# Shaping a nanobody for ribosomal RNA small subunit methyltransferase A

A phenylalanine on a helix is the landmark of this site on ribosomal RNA small subunit methyltransferase A, with further helices and loops around it. The binder is a nanobody, numbered sequentially along its chain rather than by an antibody scheme. All structures and binding effects here come from computation, not measurement.

Target sequence: MKEHKARKRFGQNFLQDTRIISDIVNAVRPQADDVVIEIGPGLAAITEPLAKKLNRLHVVEIDRDIVCRLKTLPFADKLVIHEGDVLQFDFNGIAGKKKIVGNLPYNISTPLLFKLAEVADDVVDMHFMLQKEVVERMVAAPKSNDYGRLGVMLQYFFDMEMLIDVPPESFDPAPKVDSAVVRMIPVKHRIGKADDFEHFAKLVKLAFHQRRKTIRNNLKELAGDDDLQAVGINPQDRAEHIAPEKYVALSNYLAGKVV

Starting nanobody: EVQLVESGGGVVQPGGSLRLSCAASGFTFEYYWMSWVRQAPGKGPEWVSYISANGGFTRYADSVKGRFTISRDNSKNTLYLQMNSLRPEDTALYYCAKPDDDDFPEDFELSSQGTLVTVSS

The predicted pose of the binder on its target:
């Protein structure tokens, strides 16, 4: 297996812009006793300045060559290296409240974010570099072009803010699209608690299935006009006009309305 | 036109192993996440596993974790599922799928015939 295929296989774009590195570390606000997990340290661009401010730094890295390189660094004694696939990593195996940071591989960002929602009770905050268009969908408000299923589902679990624009030239190799850093802070029930989360997730999936159709048409198998109006939804609106809170309210209303 | 063709199914005893393959054509395979989905007799489709476009990252349903391994060979446009320690409840029609929404790779629409796996003594 050639090195090029291994790097492409892992989707690696290595951050090299020292100003962006500094901005990320400052956003994390590392304190010496913080439990910090870095996902995908790569060439240790963020790892070194984090390690300087921390007593211990956990890293999760799938690339064995990078793991070997990390063990040779002057600050390696501060690192707790977890070799493996982050999508299968047991975050609960690390005790304490965590700050999580990473330059996430291009092609695994969204599934990882939902995995992290499962361990949110033990997370202080998270700072991730992602494709800018993904971050825009994550933080989007109703009525914006980027508002959709992803935003509603993540906003159920997190308050999120786009902090930093990162142009392609900040990386080697340069990706084809802009990146951004998002801050994610776990929340409980900010948009309401779904009585049946799986029902809520299915409802949101259906609501956004055909974005050009009205909410009435997308949800016709689940809800009538009277149901929509009962939670303050105009049946003629498109899904992108409806606040996340109303999707939770509709899901709970329908679940209570057993026929 | 997206085409997915599964193979490698068959009859196997409990505890046995099978390796499924999925040949993909009609799209740039290496740009897309890929999934395995199964449908047991009389039940709805169940997501089994997905793999990232470059093959570096995987996720499994709890029911198969530790027993099944998803992999891909982008040079051959082929997706694989290695199934070990098979159980009778793994009996199903197995499909590969290209997710409709990369943000939710465990979601799927089935567009192929599948390959039947029967686990019985």
């Amino acid at each position: 297996m050639k090195e090029h295929k291994a790097r492409k296989r892992f989707g690696q774009n290595f951050l090299q812009d020292t100003r962006i590195i500094s901005d990320i570390v400052n956003a994390v606000r590392p304190q010496a006793d913080d439990v910090v997990i870095e996902i995908g340290p790569g060439l240790a661009a963020i790892t070194e300045p984090l390690a300087k401010k921390l007593n211990r730094l956990h890293v999760v890295e799938i690339d064995r060559d990078i793991v070997c390189r990390l063990k040779t660094l002057p600050f390696a004694d501060k690192l707790v290296i977890h070799e493996g696939d982050v999508l299968q990593f047991d975050f609960n195996g690390i005790a304490g409240k965590k700050k999580i940071v990473g330059n996430l591989p291009y092609n695994i960002s969204t599934p990882l974010l939902f995995k992290l929602a499962e361990v949110a009770d033990d997370v202080v905050d998270m700072h991730f570099m992602l494709q800018k268009e993904v971050v825009e969908r994550m933080v989007a408000a109703p009525k914006s072009n980027d508002y959709g299923r992803l935003g509603v589902m993540l906003q159920y679990f997190f308050d999120m803010e786009m902090l930093i624009d990162v142009p392609p030239e900040s990386f080697d190799p340069a990706p084809k699209v802009d990146s951004a850093v998002v801050r994610m802070i776990p929340v409980k029930h900010r948009i309401g608690k779904a009585d049946d989360f799986e029902h809520f997730a299915k409802l949101v999936k259906l609501a956004f299935h055909q974005r050009r159709k009205t909410i009435r048409n997308n949800l016709k198998e689940l809800a009538g006009d009277d149901d929509l109006q009962a939670v303050g939804i105009n049946p003629q609106d498109r899904a992108e006009h409806i606040a996340p809170e109303k999707y939770v309210a509709l899901s709970n209303y329908l679940a209570g309305k057993v026929v | 036109e997206v085409q997915l063709v599964e193979s490698g199914g068959g009859v196997v005893q409990p505890g046995g192993s099978l390796r499924l393959s999925c040949a993909a054509s009609g799209f740039t395979f290496e740009y897309y996440w890929m999934s395995w989905v199964r449908q047991a007799p009389g039940k709805g489709p169940e997501w089994v596993s997905y793999i990232s476009a470059n093959g570096g990252f995987t996720r499994y349903a709890d029911s198969v974790k530790g027993r099944f391994t998803i992999s891909r060979d982008n040079s051959k446009n082929t997706l694989y599922l290695q199934m070990n320690s098979l159980r009778p409840e793994d009996t199903a029609l197995y499909y590969c799928a290209k997710p409709d929404d990369d943000d939710f790779p465990e979601d799927f629409e089935l567009s192929s015939q599948g390959t039947l796996v029967t686990v019985s003594s």

That phenylalanine is target F114. Every mutation is in the binder, and each mutant is compared with the reference, the best design so far. The first reference is the starting nanobody, which cannot be placed reliably on the target.

## Mutant 1

Problem: Would you be able to tell me whether F104→W + D107→P damages the interface? Neither original residue has dependable contacts.

Solution: Yes, predicted binding suffers. With a larger ring and a rigid proline, the binder still finds no reliable position, so contacts cannot explain the decline. Both mutations are dropped.

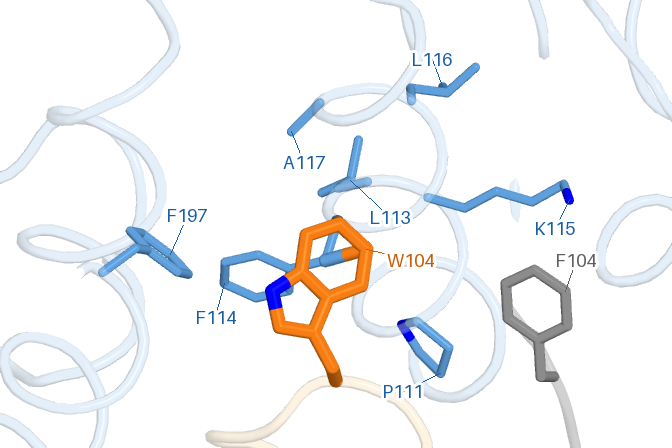
F104→W near target P111, F114 and K115, with the old side chain gray, the new one orange and target residues blue. The close-ups each come from a single predicted structure, whose polar contacts are dashed; the discussion ignores those that don't recur across predictions.

## Mutant 2

Problem: Does binding rise after N54→D + E106→W? Neither original residue has an established partner.

Solution: Yes, it is predicted to rise, and a defined pose appears. Binder D54 hydrogen-bonds to target loop residue N107, while binder W106 lies against target P111 and F114. An indole plausibly suits that nonpolar patch better than a carboxylate, though either mutation could drive the gain. This becomes the reference.

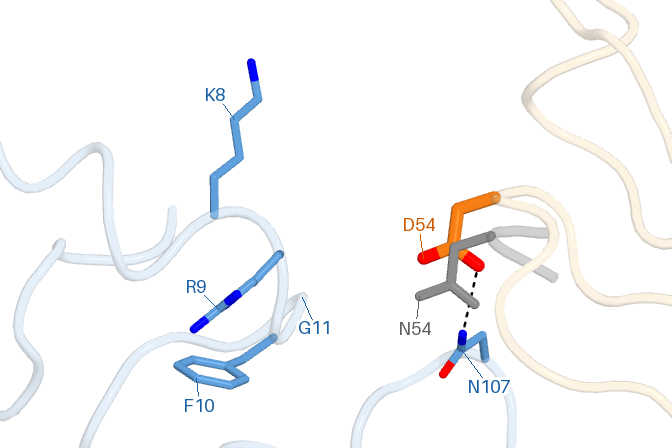
N54→D beside target K8, R9, F10, G11 and N107.

## Mutant 3

Problem: Does F104→M leave binding unchanged? Binder F104 nestles among target helix residues F114, R149, L150 and M153.

Solution: No, computed binding goes down sharply, and no reliable pose remains. Methionine is also nonpolar, so the pocket probably needs the breadth and rigidity of a ring. The binder keeps F104.

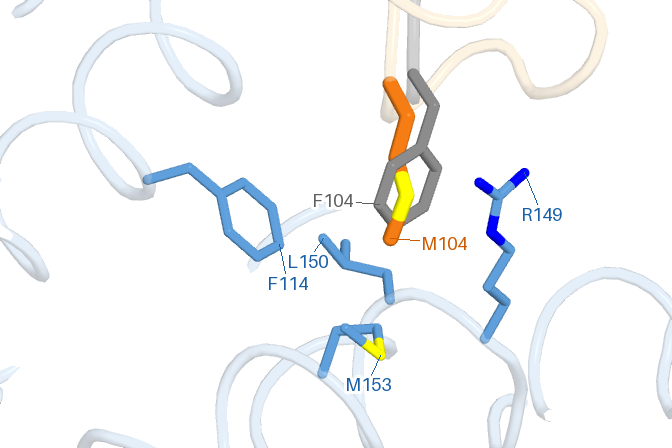
F104→M among target F114, R149, L150 and M153.

## Mutant 4

Problem: Is W33→F worth making? Binder W33 rests against target N107, I108 and P111.

Solution: Not for binding; little change is expected. The smaller ring keeps only target N107. Binder Y50 also leaves target P111, and binder D101 loses its salt bridge to target R149, suggesting that these contacts are dispensable here. The reference stands.

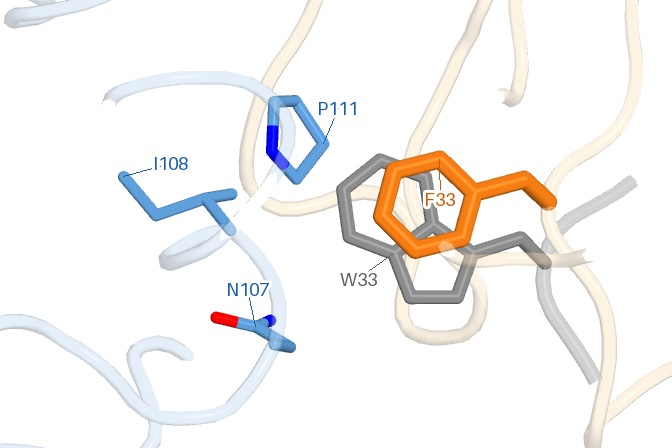
W33→F beside target N107, I108 and P111.

## Mutant 5

Problem: Hypothetically, would D101→K + D103→G make binding worse or better? Binder D101 pairs with target R149. Binder D103 forms a salt bridge with target R137, touches L150 and makes a backbone hydrogen bond to T110.

Solution: Far worse, by prediction, with no trustworthy pose. Removing two acids and adding a lysine near target arginines probably trades attraction for repulsion, though each mutation's share is unknown. Neither is kept.

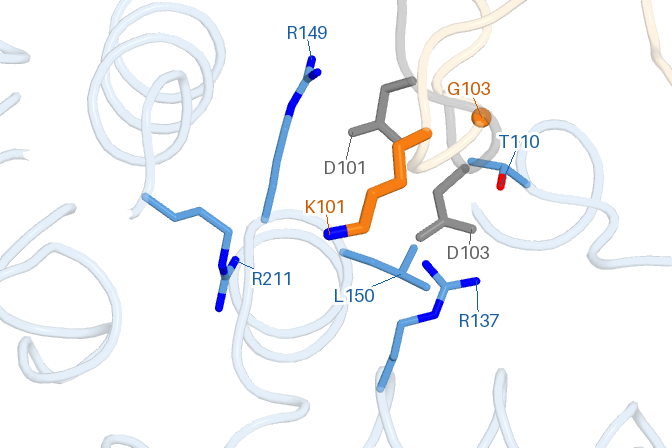
D101→K + D103→G near target T110, R137, R149 and L150.

## Mutant 6

Problem: Does F57→Y + T58→A represent an improvement? Binder F57 covers target I62, D85, L87, P105 and I108, while binder T58 only grazes target D85, L87 and Q88.

Solution: Yes, a predicted improvement. Binder Y57 keeps those partners except target P105, and A58 makes backbone hydrogen bonds to target D85 and Q88. Binder R59 now meets target K115, binder Y50 and W106 leave target P111, and binder D103's hydrogen bond to target T110 is no longer a backbone one. Alanine's small size may let the main chain settle closer, but its effect is not isolated. Both mutations carry forward.

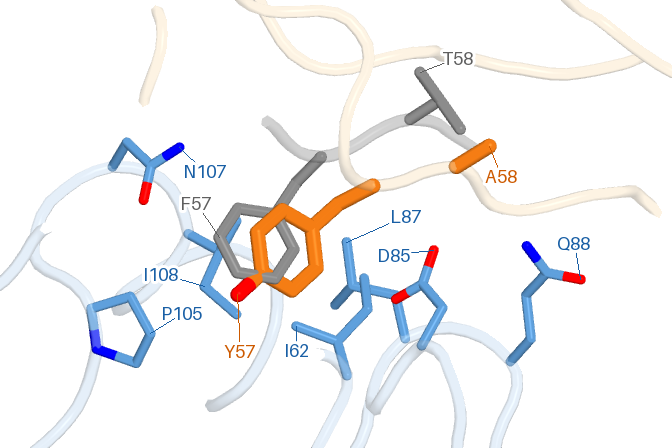
F57→Y + T58→A near target I62, D85, L87, Q88 and I108.

## Mutant 7

Problem: Can you tell me whether D103→S + P105→S damages the interface? Binder D103 engages target T110, R137 and L150, and binder P105 leans on target P111.

Solution: Yes, modelled binding suffers badly, and the binder's placement becomes uncertain. Serine cannot supply aspartate's charge or proline's stiffness, and either loss could unsettle this loop. The reference is unchanged.

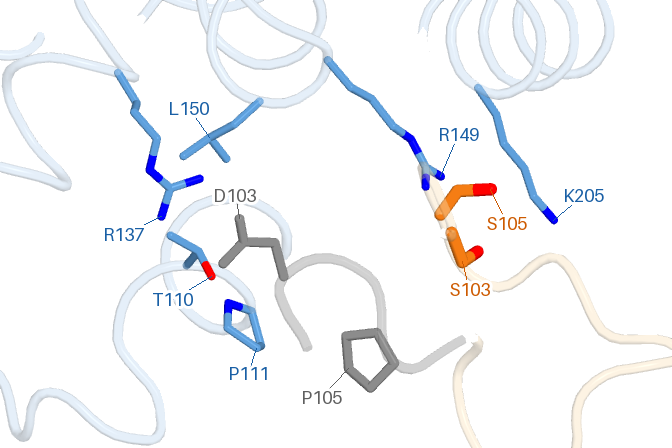
D103→S + P105→S, overlaid on the earlier pose, near target T110, P111, R137 and L150.

## Mutant 8

Problem: Does binding rise after Y57→F + W106→E? Binder Y57 touches target I62, D85, L87 and I108, and binder W106 sits on target F114.

Solution: No, it is predicted to fall steeply. The binder shifts, leaving its F57 just brushing target Y106 and its E106 without a lasting partner. Binder W33 loses target L87 and P111, and binder A58 loses its bond to target D85. Putting a charge at a nonpolar patch is a plausible cause, although the missing hydroxyl may contribute. Both mutations are discarded.

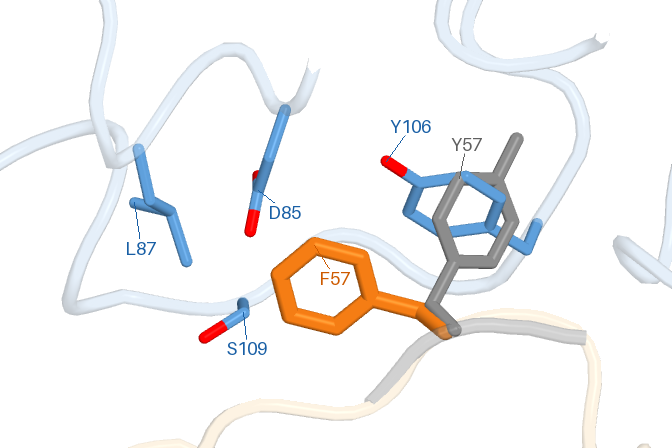
Y57→F, with the old binder overlaid on the new pose, near target D85, L87, Y106 and S109.

## Mutant 9

Problem: Does W33→Y + D103→G leave binding unchanged? Binder W33 contacts target L87, I108 and P111, while binder D103 holds target T110, R137 and L150.

Solution: No, predicted binding drops a long way, and no dependable pose emerges. Glycine cannot pair with target R137, and tyrosine brings a hydroxyl toward nonpolar surface; either might be responsible. The reference stays.

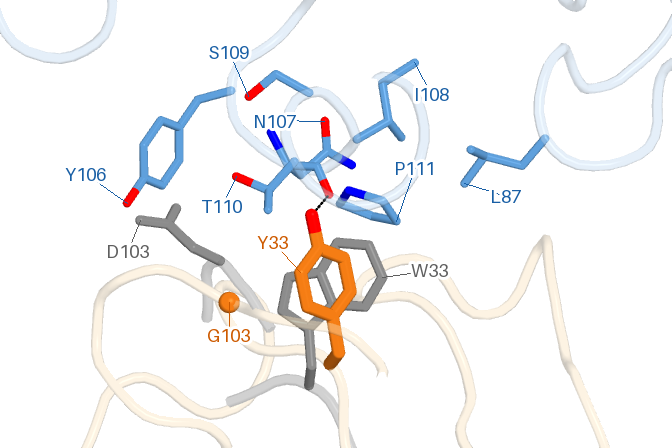
W33→Y + D103→G near target L87, I108, T110 and P111.

## Mutant 10

Problem: Is Y32→H worth a try? Binder Y32 has no persistent contact with the target.

Solution: Probably, yes. A gain in binding is predicted. Binder H32 has no persistent contact either, and binder D103 stops touching target L150, so the contacts do not explain the gain. This mutant becomes the reference.

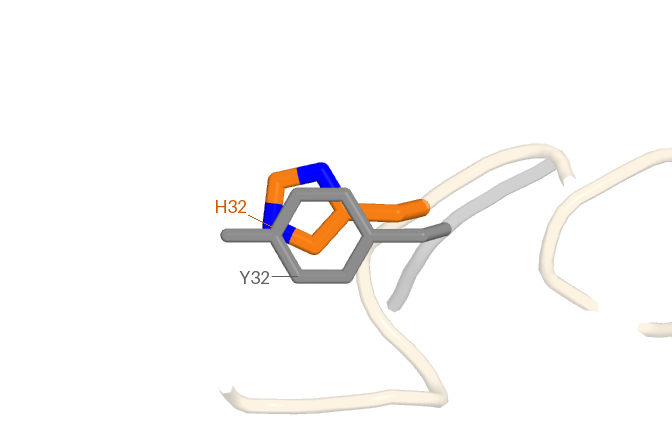
Y32→H, with no target residue near enough to be drawn.

## Mutant 11

Problem: Would W33→F + A53→G make binding worse or better? Binder W33 lies on target L87, I108 and P111, while binder A53 has no regular partner.

Solution: Better, by prediction. Binder F33 touches target N107, I108 and P111, binder G53 remains unengaged, and binder Y57 adds target V86. Two smaller residues may permit a closer fit. W33→F alone is about neutral in mutant 4, but the background differs, so glycine cannot take sole credit. Both mutations are kept.

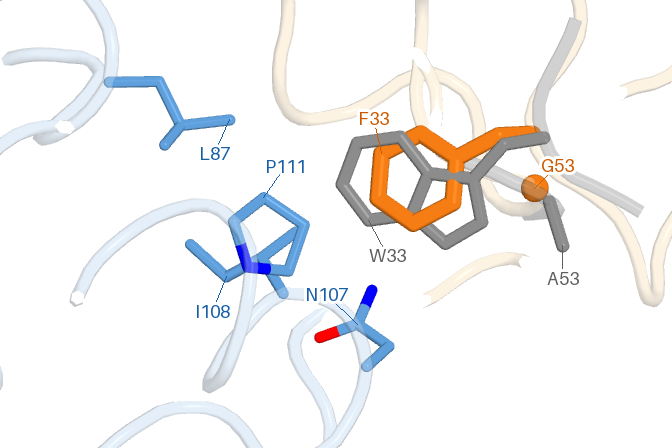
W33→F + A53→G near target L87, N107, I108 and P111.

## Mutant 12

Problem: Is D54→Q + F104→Y an improvement? Binder D54 hydrogen-bonds to target N107, and binder F104 sits among target F114, R149, L150 and M153.

Solution: No; computed binding is about the same. Binder Q54 lies against target K8 and R9 instead. Binder Y104 keeps target F114 and R149 and hydrogen-bonds to the L150 backbone, while binder Y57 trades target V86 for a bond to the F10 backbone. The retained ring probably preserves the fit, and the exchanges may cancel out. The reference stands.

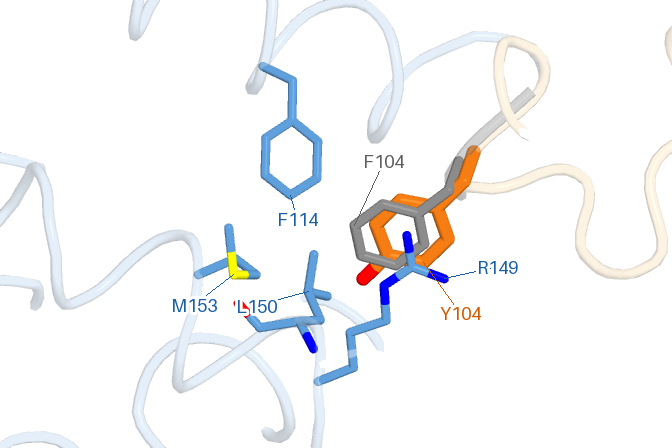
F104→Y among target F114, R149, L150 and M153.

## Mutant 13

Problem: Could you tell me whether D54→S + D103→G damages the interface? Binder D54 bonds to target N107, and binder D103 to target T110 and R137.

Solution: Yes, binding is expected to suffer greatly, and the pose is no longer credible. Every mutant lacking binder D103 fares this way, which points to its salt bridge, though a second mutation always accompanies the loss. Neither mutation is adopted.

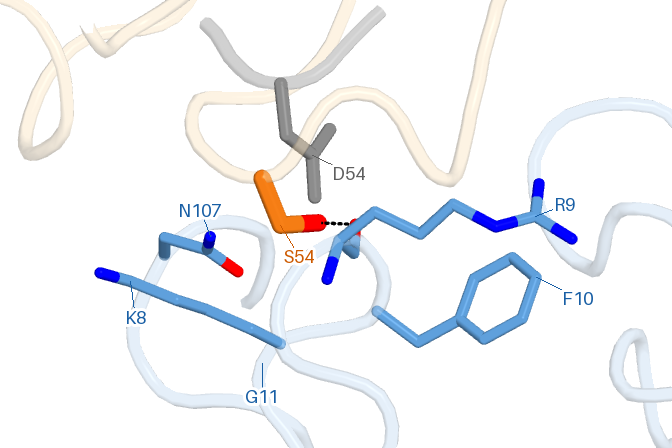
D54→S beside target K8, R9, F10, G11 and N107.

## Mutant 14

Problem: Does binding rise after W106→L? Binder W106 rests on target F114.

Solution: No, predicted binding falls heavily. Binder L106 finds no stable contact, and the pose moves: binder F33 leaves target I108 and P111, and binder Y57 leaves target I62. A new salt bridge from binder R59 to target D85 does not compensate. Since glutamate also loses this contact, the broad aromatic face seems to matter beyond hydrophobicity alone. The tryptophan stays.

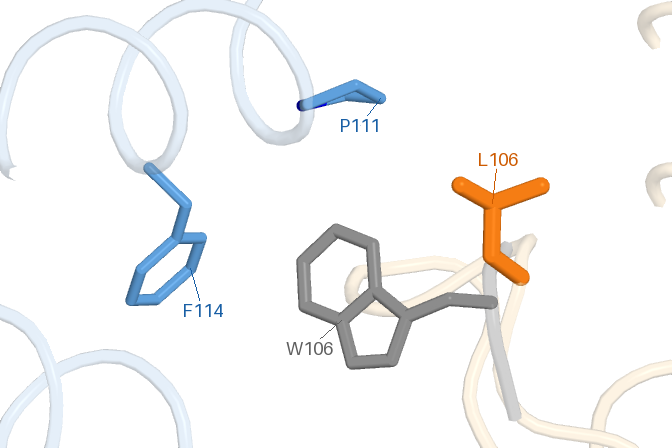
W106→L beside target P111 and F114.

## Mutant 15

Problem: Does F33→L + Y57→V leave binding unchanged? Binder F33 touches target N107, I108 and P111, and binder Y57 spans target I62, D85, V86, L87, P105 and I108.

Solution: No, modelled binding goes far down. In a shifted pose, binder L33 has no consistent partner and binder V57 reaches only target N107. The hydrogen bonds of binder D54 and A58 disappear. Smaller aliphatic side chains probably cannot cover the surface that the rings do, though the two effects cannot be separated. Both mutations are dropped.

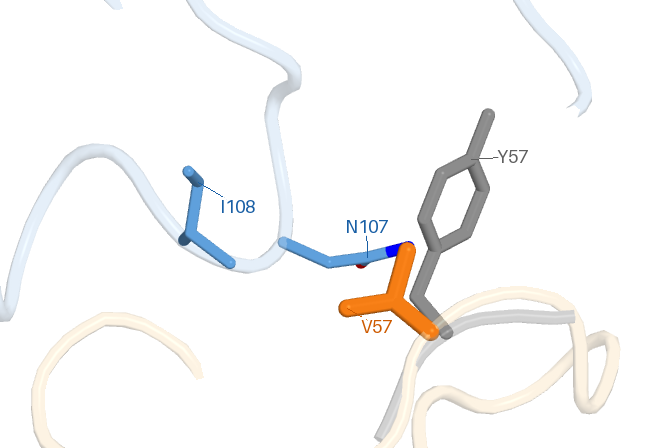
Y57→V, with the old binder overlaid on the new pose, near target N107 and I108.

## What the target wants

The best design is mutant 11, carrying Y32→H + W33→F + A53→G + N54→D + F57→Y + T58→A + E106→W. It is predicted to bind far better than the start, with moderate confidence in its interface.

Final sequence: EVQLVESGGGVVQPGGSLRLSCAASGFTFEYHFMSWVRQAPGKGPEWVSYISGDGGYARYADSVKGRFTISRDNSKNTLYLQMNSLRPEDTALYYCAKPDDDDFPWDFELSSQGTLVTVSS

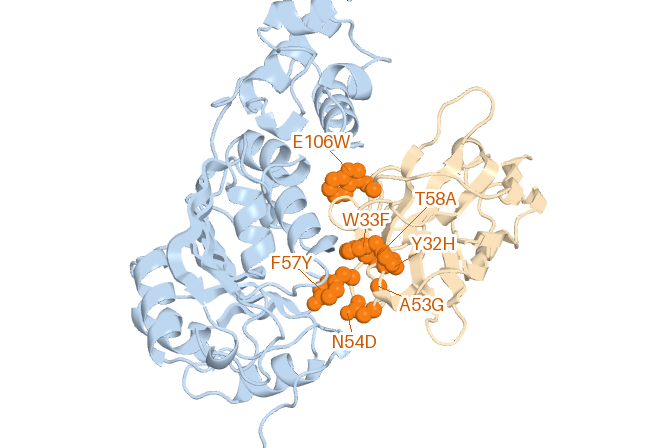
The final complex, with the target pale blue, the binder pale orange and side chains that differ from the start as orange spheres.

The predictions favor aromatic rings around target F114: tryptophan at binder position 106 and phenylalanine, or perhaps tyrosine, at 104. Single mutations support both positions. Paired mutations suggest keeping rings at binder 33 and 57 too, over the nonpolar surface around target L87, I108 and P111.

The favored polar contacts match binder acids to target bases. Binder D103 pairs with target R137, and binder D107 with target R149 and K205, although D107's contribution is never isolated. Binder A58 makes backbone bonds to target D85 and Q88, binder R59 pairs with target E118, and binder D54's bond to target N107 appears replaceable.

The predictions argue against swapping the interface rings for aliphatic or charged side chains, and against removing the acid at binder position 103.